Reshaping a nanobody against a Synergistota endonuclease

The site on this Synergistota endonuclease poses a mixed chemical problem. Hydrophobic side chains on its helices lie beside a short strand and loops studded with charges, so a binder has to cover greasy surface while accommodating polar groups of both signs. The structures and outcomes described here are all predictions, with no measurements behind them.

Target sequence: MLIAMDPGTEKFGWAVSGDAGDLILSGVSPIGDIDEWTKAVLRGDTGFLEERAVERSAVPYSFSFPGFVIAGSGTGSSECIGRLVSSGLRVEKVPESFSTLRGRDLYWRIHPPRGFRRLVPKGLLIPPRDVDDLAAWSLILDYICSKKEVSCNKVRGGIGGIQDA

Starting nanobody: QVQLQESGGGLVQAGGSLRLSCAASGRTGGTNTMGWFRQAPGKEREFVAAIFLILGTTNYADSVKGRFTISRDNAKNTVYLQMNSLKPEDTAVYYCAALVLSGRPRGYEYWGQGTQVTVSS

Co-folded model of the target and the binder:
Amino acid sequence: MLIAMDPGTEKFGWAVSGDAGDLILSGVSPIGDIDEWTKAVLRGDTGFLEERAVERSAVPYSFSFPGFVIAGSGTGSSECIGRLVSSGLRVEKVPESFSTLRGRDLYWRIHPPRGFRRLVPKGLLIPPRDVDDLAAWSLILDYICSKKEVSCNKVRGGIGGIQDA
Amino acid sequence: QVQLQESGGGLVQAGGSLRLSCAASGRTGGTNTMGWFRQAPGKEREFVAAIFLILGTTNYADSVKGRFTISRDNAKNTVYLQMNSLKPEDTAVYYCAALVLSGRPRGYEYWGQGTQVTVSS
């Protein structure tokens, strides 16, 4: 099981996946919840996380804390990462530039545009909600590509780049 | 909304090979994971293999690891299970499954009708 956080100034995104990178649940939380979120992760409080999820899988899961949290390392991340470390979490940093572009792409991958929106260039489509949770998910995907030696050329190519071929 | 059609089942001698196919149709764009489960007579349905469609990363049950390979053809919306070194214990109905993410309610599971695999000794 893998867990990631995309830090922000007013809010943060978070995601929980299986070891393969398949999303289990993800959410967007106010920055004021970071200490409670950290406790929930450390204790395996799935009730807390599920109450705040905005994306869910049907996959039955047993929460297993992996011993660390993957975090974005862009502007404004240092204070959030510091709070995670002070609460006893180990943090693995991932460059934020890959995660930002992929959060919007991941939204349209899992919620394909319908009707006339299918004619709009993807660069002009704005998701109907904040996608910080999917940005956090993209950090998990980048981590897997870098650490588990999986061929992942397509992860960095956006929605149309899921497949390497 | 996702429809799954399995094929490739049949009778094979122990040590032989089969390739199962699962073609997905309908509204497939939100599918996160596809996989295979099996159910032998008198037993509960058990996990066999899965592929995460974004990365192409795979998971296998310990009982099939090294013998079975799951793969995909995104152009055809099709997932394959290559089954090598088949044993009588692999005899089961094999079901294709697709998992679709949802914010509310929980994500959806879609199942095929199943295909029979029989491994004779």
């Amino acid at each position: 099981m893998l867990i990631a956080m995309d830090p922000g100034t007013e809010k943060f995104g978070w995601a929980v996946s299986g070891d393969a990178g398949d999303l289990i649940l993800s959410g967007v939380s106010p920055i004021g919840d970071i200490d409670e979120w950290t406790k929930a992760v450390l204790r395996g409080d799935t009730g807390f996380l599920e109450e705040r999820a905005v994306e869910r899988s049907a996959v039955p899961y047993s929460f297993s804390f992996p011993g660390f949290v993957i975090a974005g390392s862009g502007t404004g991340s240092s204070e959030c990462i510091g709070r995670l470390v002070s609460s006893g979490l180990r943090v693995e940093k991932v460059p934020e530039s890959f995660s930002t572009l992929r959060g919007r792409d991941l939204y349209w991958r899992i919620h394909p545009p319908r009707g006339f929106r299918r004619l709009v260039p993807k660069g002009l489509l704005i998701p109907p909600r904040d996608v910080d949770d999917l940005a956090a998910w993209s950090l998990i995907l980048d981590y897997i590509c870098s650490k588990k030696e999986v061929s992942c050329n397509k992860v960095r190519g956006g929605i149309g780049g899921i497949q390497d071929a | 909304q996702v429809q799954l059609q399995e094929s490739g089942g049949g009778l094979v001698q122990a040590g032989g090979s089969l390739r199962l196919s699962c073609a997905a149709s309908g509204r497939t764009g939100g599918t996160n994971t596809m996989g295979w489960f099996r159910q032998a007579p008198g037993k509960e349905r058990e996990f066999v293999a899965a592929i995460f469609l974004i990365l192409g990363t795979t998971n296998y049950a310990d009982s099939v690891k090294g013998r079975f390979t799951i793969s995909r053809d995104n152009a055809k919306n099709t997932v394959y299970l290559q089954m090598n070194s088949l044993k009588p214990e692999d005899t089961a109905v094999y079901y294709c499954a697709a998992l679709v993410l949802s914010g509310r309610p929980r994500g959806y599971e879609y199942w095929g009708q199943g295909t029979q695999v029989t491994v004779s000794s």

Residues are numbered sequentially along each chain, not by an antibody scheme.

The first variant carried Arg27Thr in CDR1. Relative to the starting design, its predicted affinity was raised. The binder's arginine had sat close to the target's Arg114, whereas threonine made no steady contact, so the gain probably came from relieving repulsion between positive charges. This variant became the current lead.

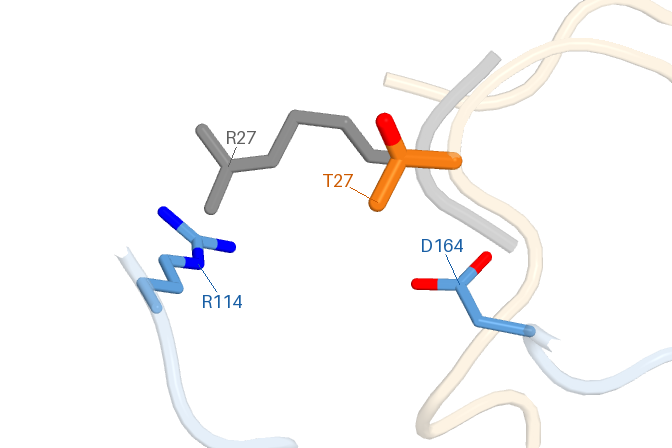
Arg27Thr near the target's Arg114 and Asp164, with the old side chain gray, the new one orange and target residues blue, as in all close-ups. Here and below, any dashes link polar atoms that lie close in one sampled model; the text goes by what most predictions agree on, which may be fewer bonds.

The Asn59Asp variant, changed in CDR2, lost much of its predicted affinity. The asparagine had only grazed the target's Ala20 and Asp22, and with aspartate there was no reliable model of the complex. A new negative charge beside Asp22 is a plausible cause.

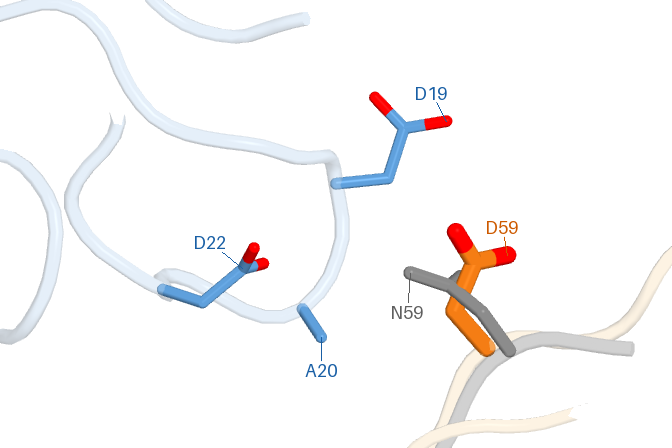
Asn59Asp with the target's Asp19, Ala20 and Asp22.

Our calculations indicated that Gly30Arg, Leu53Arg and Tyr108Glu, one in each CDR, together strongly disfavored complex formation. The binder's Gly30 had made a backbone hydrogen bond with the target's Arg109, while Leu53 and Tyr108 had contributed little contact. No trustworthy pose emerged. Added arginines near Arg109 may have been repelled, but the three changes cannot be separated.

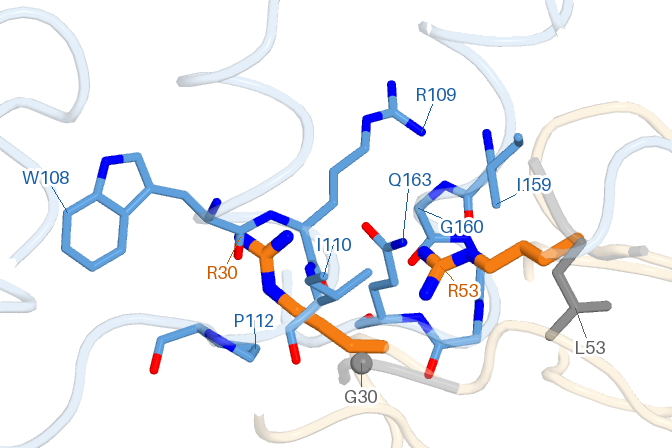
Gly30Arg and Leu53Arg laid onto the earlier design's pose, with the target's Trp108, Arg109, Ile110 and Pro112.

For the Gly103Gln variant, in CDR3, the modelled interface bound about as well as before. Glycine had hydrogen-bonded through its backbone to the target's Arg56; glutamine instead bonded to the target's Glu55 and His111 and lay against the histidine. A backbone bond to Arg56 also appeared at the binder's Arg104 and disappeared at Gly107. This looked like an even trade, and the change was not kept.

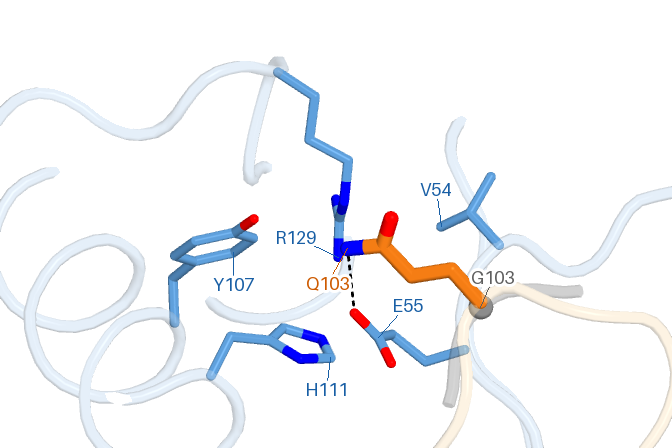
Gly103Gln with the target's Val54, Glu55 and His111.

Next came Gly29Ala in CDR1 with Gly107Ala and Tyr108Phe in CDR3. Predicted affinity fell far below that of the current lead. The binder's Gly107 had paired with the backbone of the target's Arg56, and the other two residues had only brushed the target. The variant could not be placed with confidence. Glycine permits backbone angles that alanine resists, so these loops may have needed that freedom.

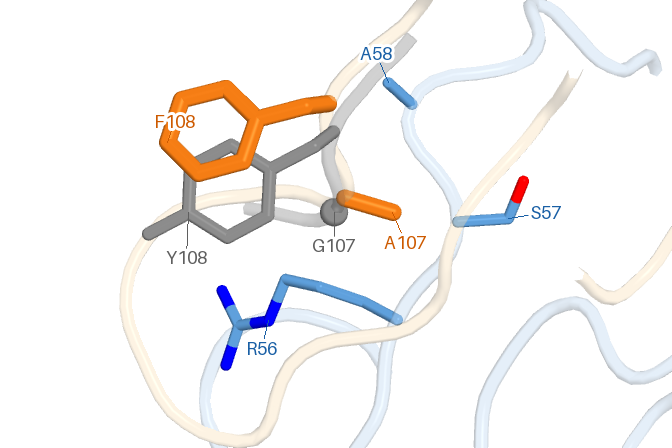
Gly107Ala and Tyr108Phe with the target's Arg56, Ser57 and Ala58.

The Ile54Trp variant, in CDR2, suffered a large loss of predicted affinity. Isoleucine had nestled against Arg109 and Trp137 on the target's helices, and tryptophan gave no dependable pose. The indole was probably too large for that space.

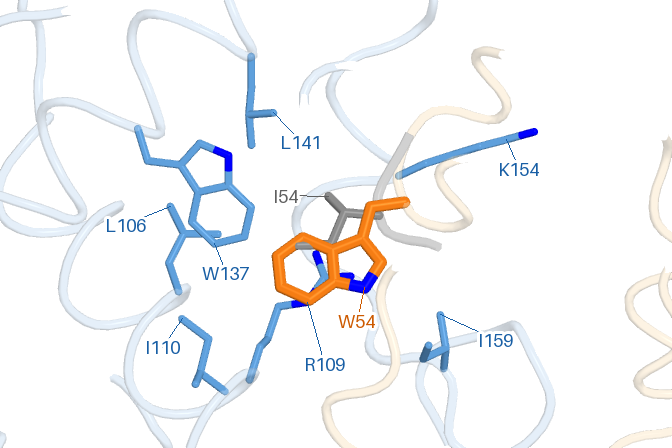
Ile54Trp with the target's Leu106, Arg109, Ile110, Trp137 and Leu141.

Gly30Arg and Thr31Arg in CDR1, combined with Phe52Val in CDR2, were calculated to disfavor the complex heavily. The binder's Thr31 had no steady contact, but its Phe52 had covered the target's Ala20, Gly21, Asp22, Trp137 and Leu141. No convincing arrangement remained. Valine could hardly span that patch, although the added charges near the target's Arg109 could also be responsible.

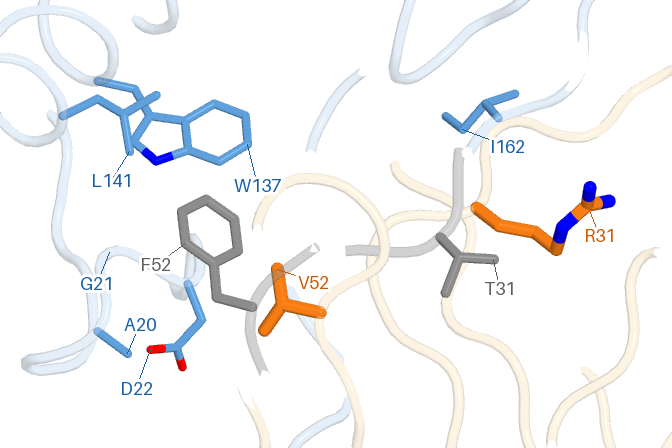
Phe52Val and Thr31Arg with the target's Ala20, Gly21, Asp22, Trp137 and Leu141.

With Thr28Leu, Leu53Met and Gly107Met, spread across the three CDRs, the interface was predicted to bind far worse. The binding mode became uncertain. Of the replaced residues, only Gly107 had steadily engaged the target, at the Arg56 backbone. Suspicion again fell on losing this glycine, though it was never changed alone.

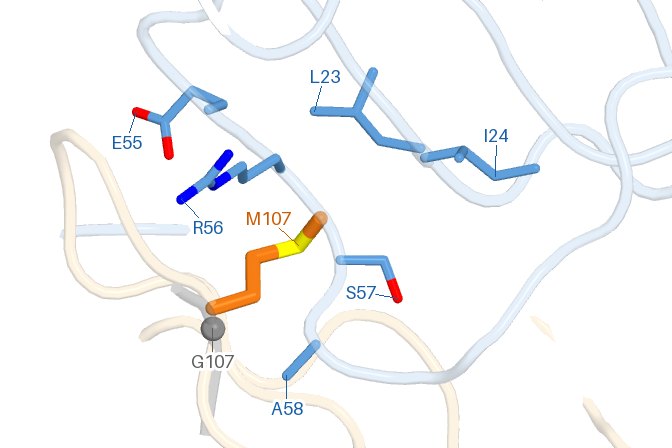
Gly107Met with the target's Glu55, Arg56, Ser57 and Ala58.

Another variant combined Thr28Leu, Phe52Leu and, in CDR3, Leu99Met. Its computed affinity was sharply lowered. The binder's Leu99 had rested on the target's Val59, and Phe52 had bridged the target's Ala20 loop and Trp137 helix. The variant found no credible pose. Leucine keeps the hydrophobicity of phenylalanine but lacks its flat face, which may have mattered, though the companion changes leave this unproven.

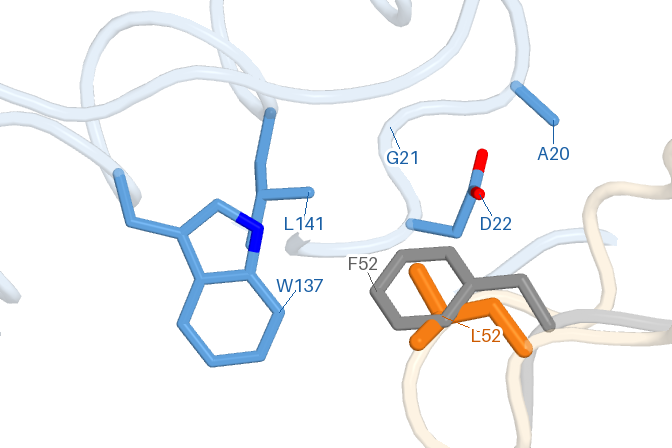
Phe52Leu with the target's Ala20, Gly21, Asp22, Trp137 and Leu141.

The variant with Thr28Ile, Leu99Tyr and Leu101Ile gained a great deal of predicted affinity. The binder's Ile28, like the threonine, made no steady contact. Tyr99 spread over the target's Ala58, Val59 and Pro60, where leucine had reached only Val59. In CDR3, Ile101 retained the packing against the target's Leu23, Ile110 and Trp137, and exchanged Ser57 for Glu55. The binder's Pro105 gained a backbone hydrogen bond to the target's Arg56, while Gly107 lost its own and Glu109 left the target's Ala58. CDR3 may have settled into a better fit, but no single change can take the credit. All three were carried forward in the current lead.

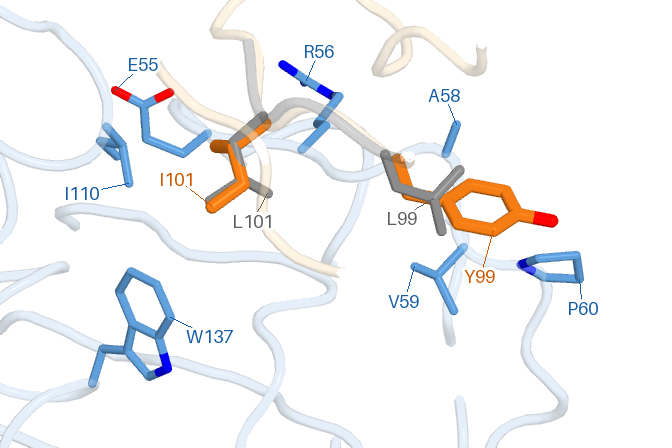
Leu101Ile and Leu99Tyr with the target's Glu55, Ala58, Val59, Pro60, Ile110 and Trp137.

Our calculations indicated that Tyr99Arg was roughly neutral toward complex formation. Arginine touched only the target's Val59, and the binder's Thr33 picked up contact with the target's Asp22. The ring's wider coverage therefore seemed dispensable, perhaps because arginine's aliphatic stem could still lie on the valine. Tyrosine stayed.

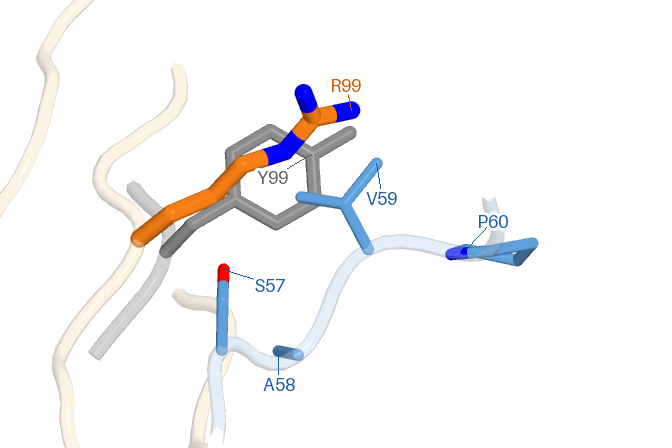
Tyr99Arg with the target's Ser57, Ala58, Val59 and Pro60.

For the Ser102Gln variant, in CDR3, the modelled interface bound worse. Both residues made the same backbone pairing with the target's Arg56, so the contacts do not explain the loss.

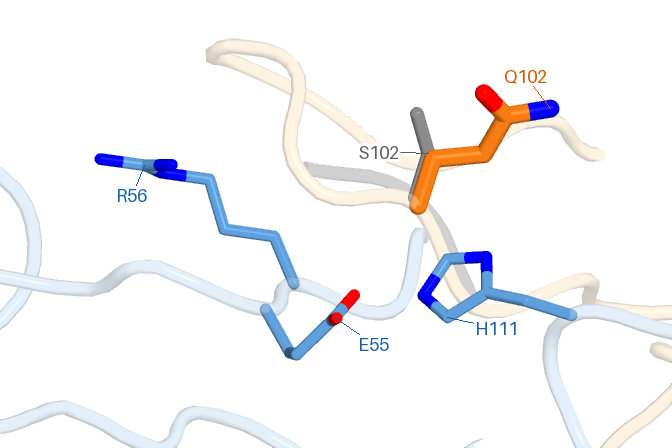
Ser102Gln with the target's Glu55, Arg56 and His111.

Then came Leu55Trp in CDR2. Relative to the current lead, predicted affinity was greatly lowered. Leucine had packed against Leu141 and Ile144 on a target helix. Tryptophan kept those contacts, reached the target's Cys145 and Ile162, and formed a backbone hydrogen bond with Ile162, but the binder's Phe52 lost touch with the target's Ala20. Despite its extra contacts, the ring may have disturbed a fit that suited leucine's size and shape.

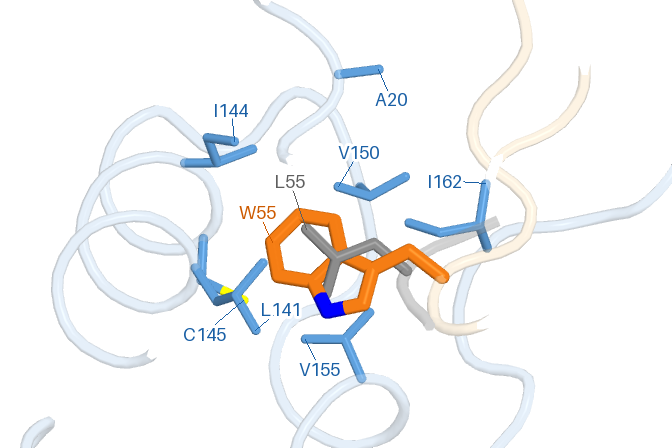
Leu55Trp with the target's Ala20, Leu141, Ile144, Cys145 and Ile162.

The variant bearing Asn32Lys, Leu55Pro and Ser102Asn lost predicted affinity by a wide margin. In CDR1, Asn32 had lain against the target's Asp22 and hydrogen-bonded to its Leu23 backbone. All three changes thus struck interface residues, and no reliable complex resulted. Proline could have both bent CDR2 and removed leucine's packing, but the blame cannot be assigned.

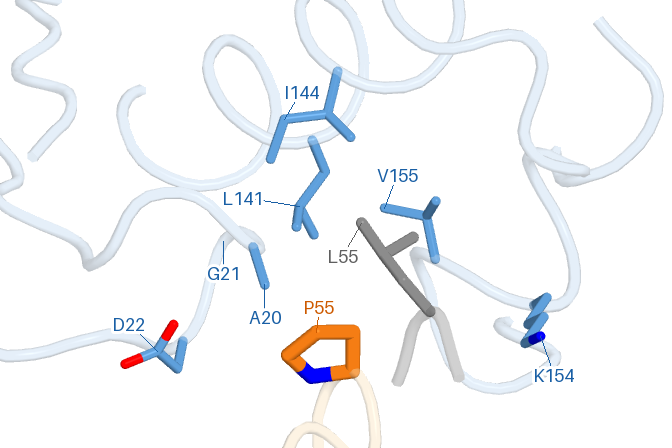
Leu55Pro with the target's Leu141, Ile144 and Val155.

Together, Leu53Ala, Leu55Thr and Ser102Asp were computed to weigh heavily against complex formation. The binder's Leu53 had only skimmed the target's Arg109, and the variant had no well-defined pose. Threonine is short and polar for the target's Leu141 and Ile144, and aspartate brought negative charge near its Glu55; either might have hurt.

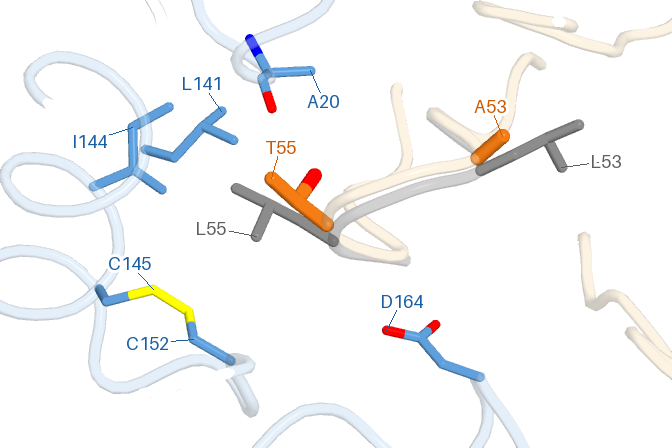
Leu55Thr and Leu53Ala laid onto the earlier design's pose, with the target's Leu141, Ile144 and Cys145.

For the variant with Leu55Thr, Gly56Asp and Ile101Phe, the interface was predicted to bind much worse. The binder's Gly56 had no steady contact, but Leu55 and Ile101 had both packed on hydrophobic target surface. The pose was again unresolved. Shrinking one and enlarging the other may have spoiled both fits, though neither effect was isolated. The current lead stood.

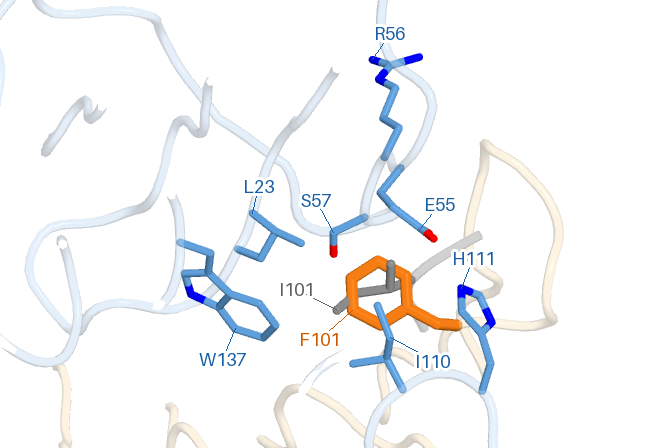
Ile101Phe with the target's Leu23, Glu55, Ile110 and Trp137.

The best design overall carried Arg27Thr, Thr28Ile, Leu99Tyr and Leu101Ile. It had a confidently modelled interface and was predicted to bind far better than the starting nanobody.

Final sequence: QVQLQESGGGLVQAGGSLRLSCAASGTIGGTNTMGWFRQAPGKEREFVAAIFLILGTTNYADSVKGRFTISRDNAKNTVYLQMNSLKPEDTAVYYCAAYVISGRPRGYEYWGQGTQVTVSS

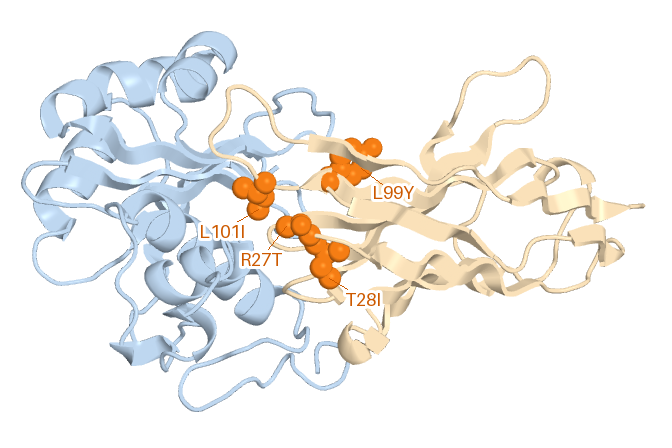
The whole final complex, with the target pale blue, the binder pale orange and side chains that differ from the start as orange spheres.

The predictions favor a binder that covers this target's hydrophobic surface with closely fitted side chains: Phe52 across the target's Ala20 loop, Trp137 and Leu141; Ile54 against its Arg109 and Trp137; Leu55 on its Leu141 and Ile144; and Ile101 among its Leu23, Ile110 and Trp137. Binder position 99 accepted either tyrosine or arginine over the target's Val59. The polar anchors are the binder's Asn32 and Thr57, bonded to the target backbone at Leu23 and Ala20, and the CDR3 backbone from Ser102 to Pro105, which holds the target's Arg56. Serine was preferred to glutamine at 102.

The predictions argue against tryptophan at binder positions 54 and 55, positive charge at 27 near the target's Arg114, and negative charge at 59 near its Asp22. More tentatively, since these changes came only in combinations, they favor keeping the binder's Phe52 aromatic and leaving its Gly30 and Gly107 in place.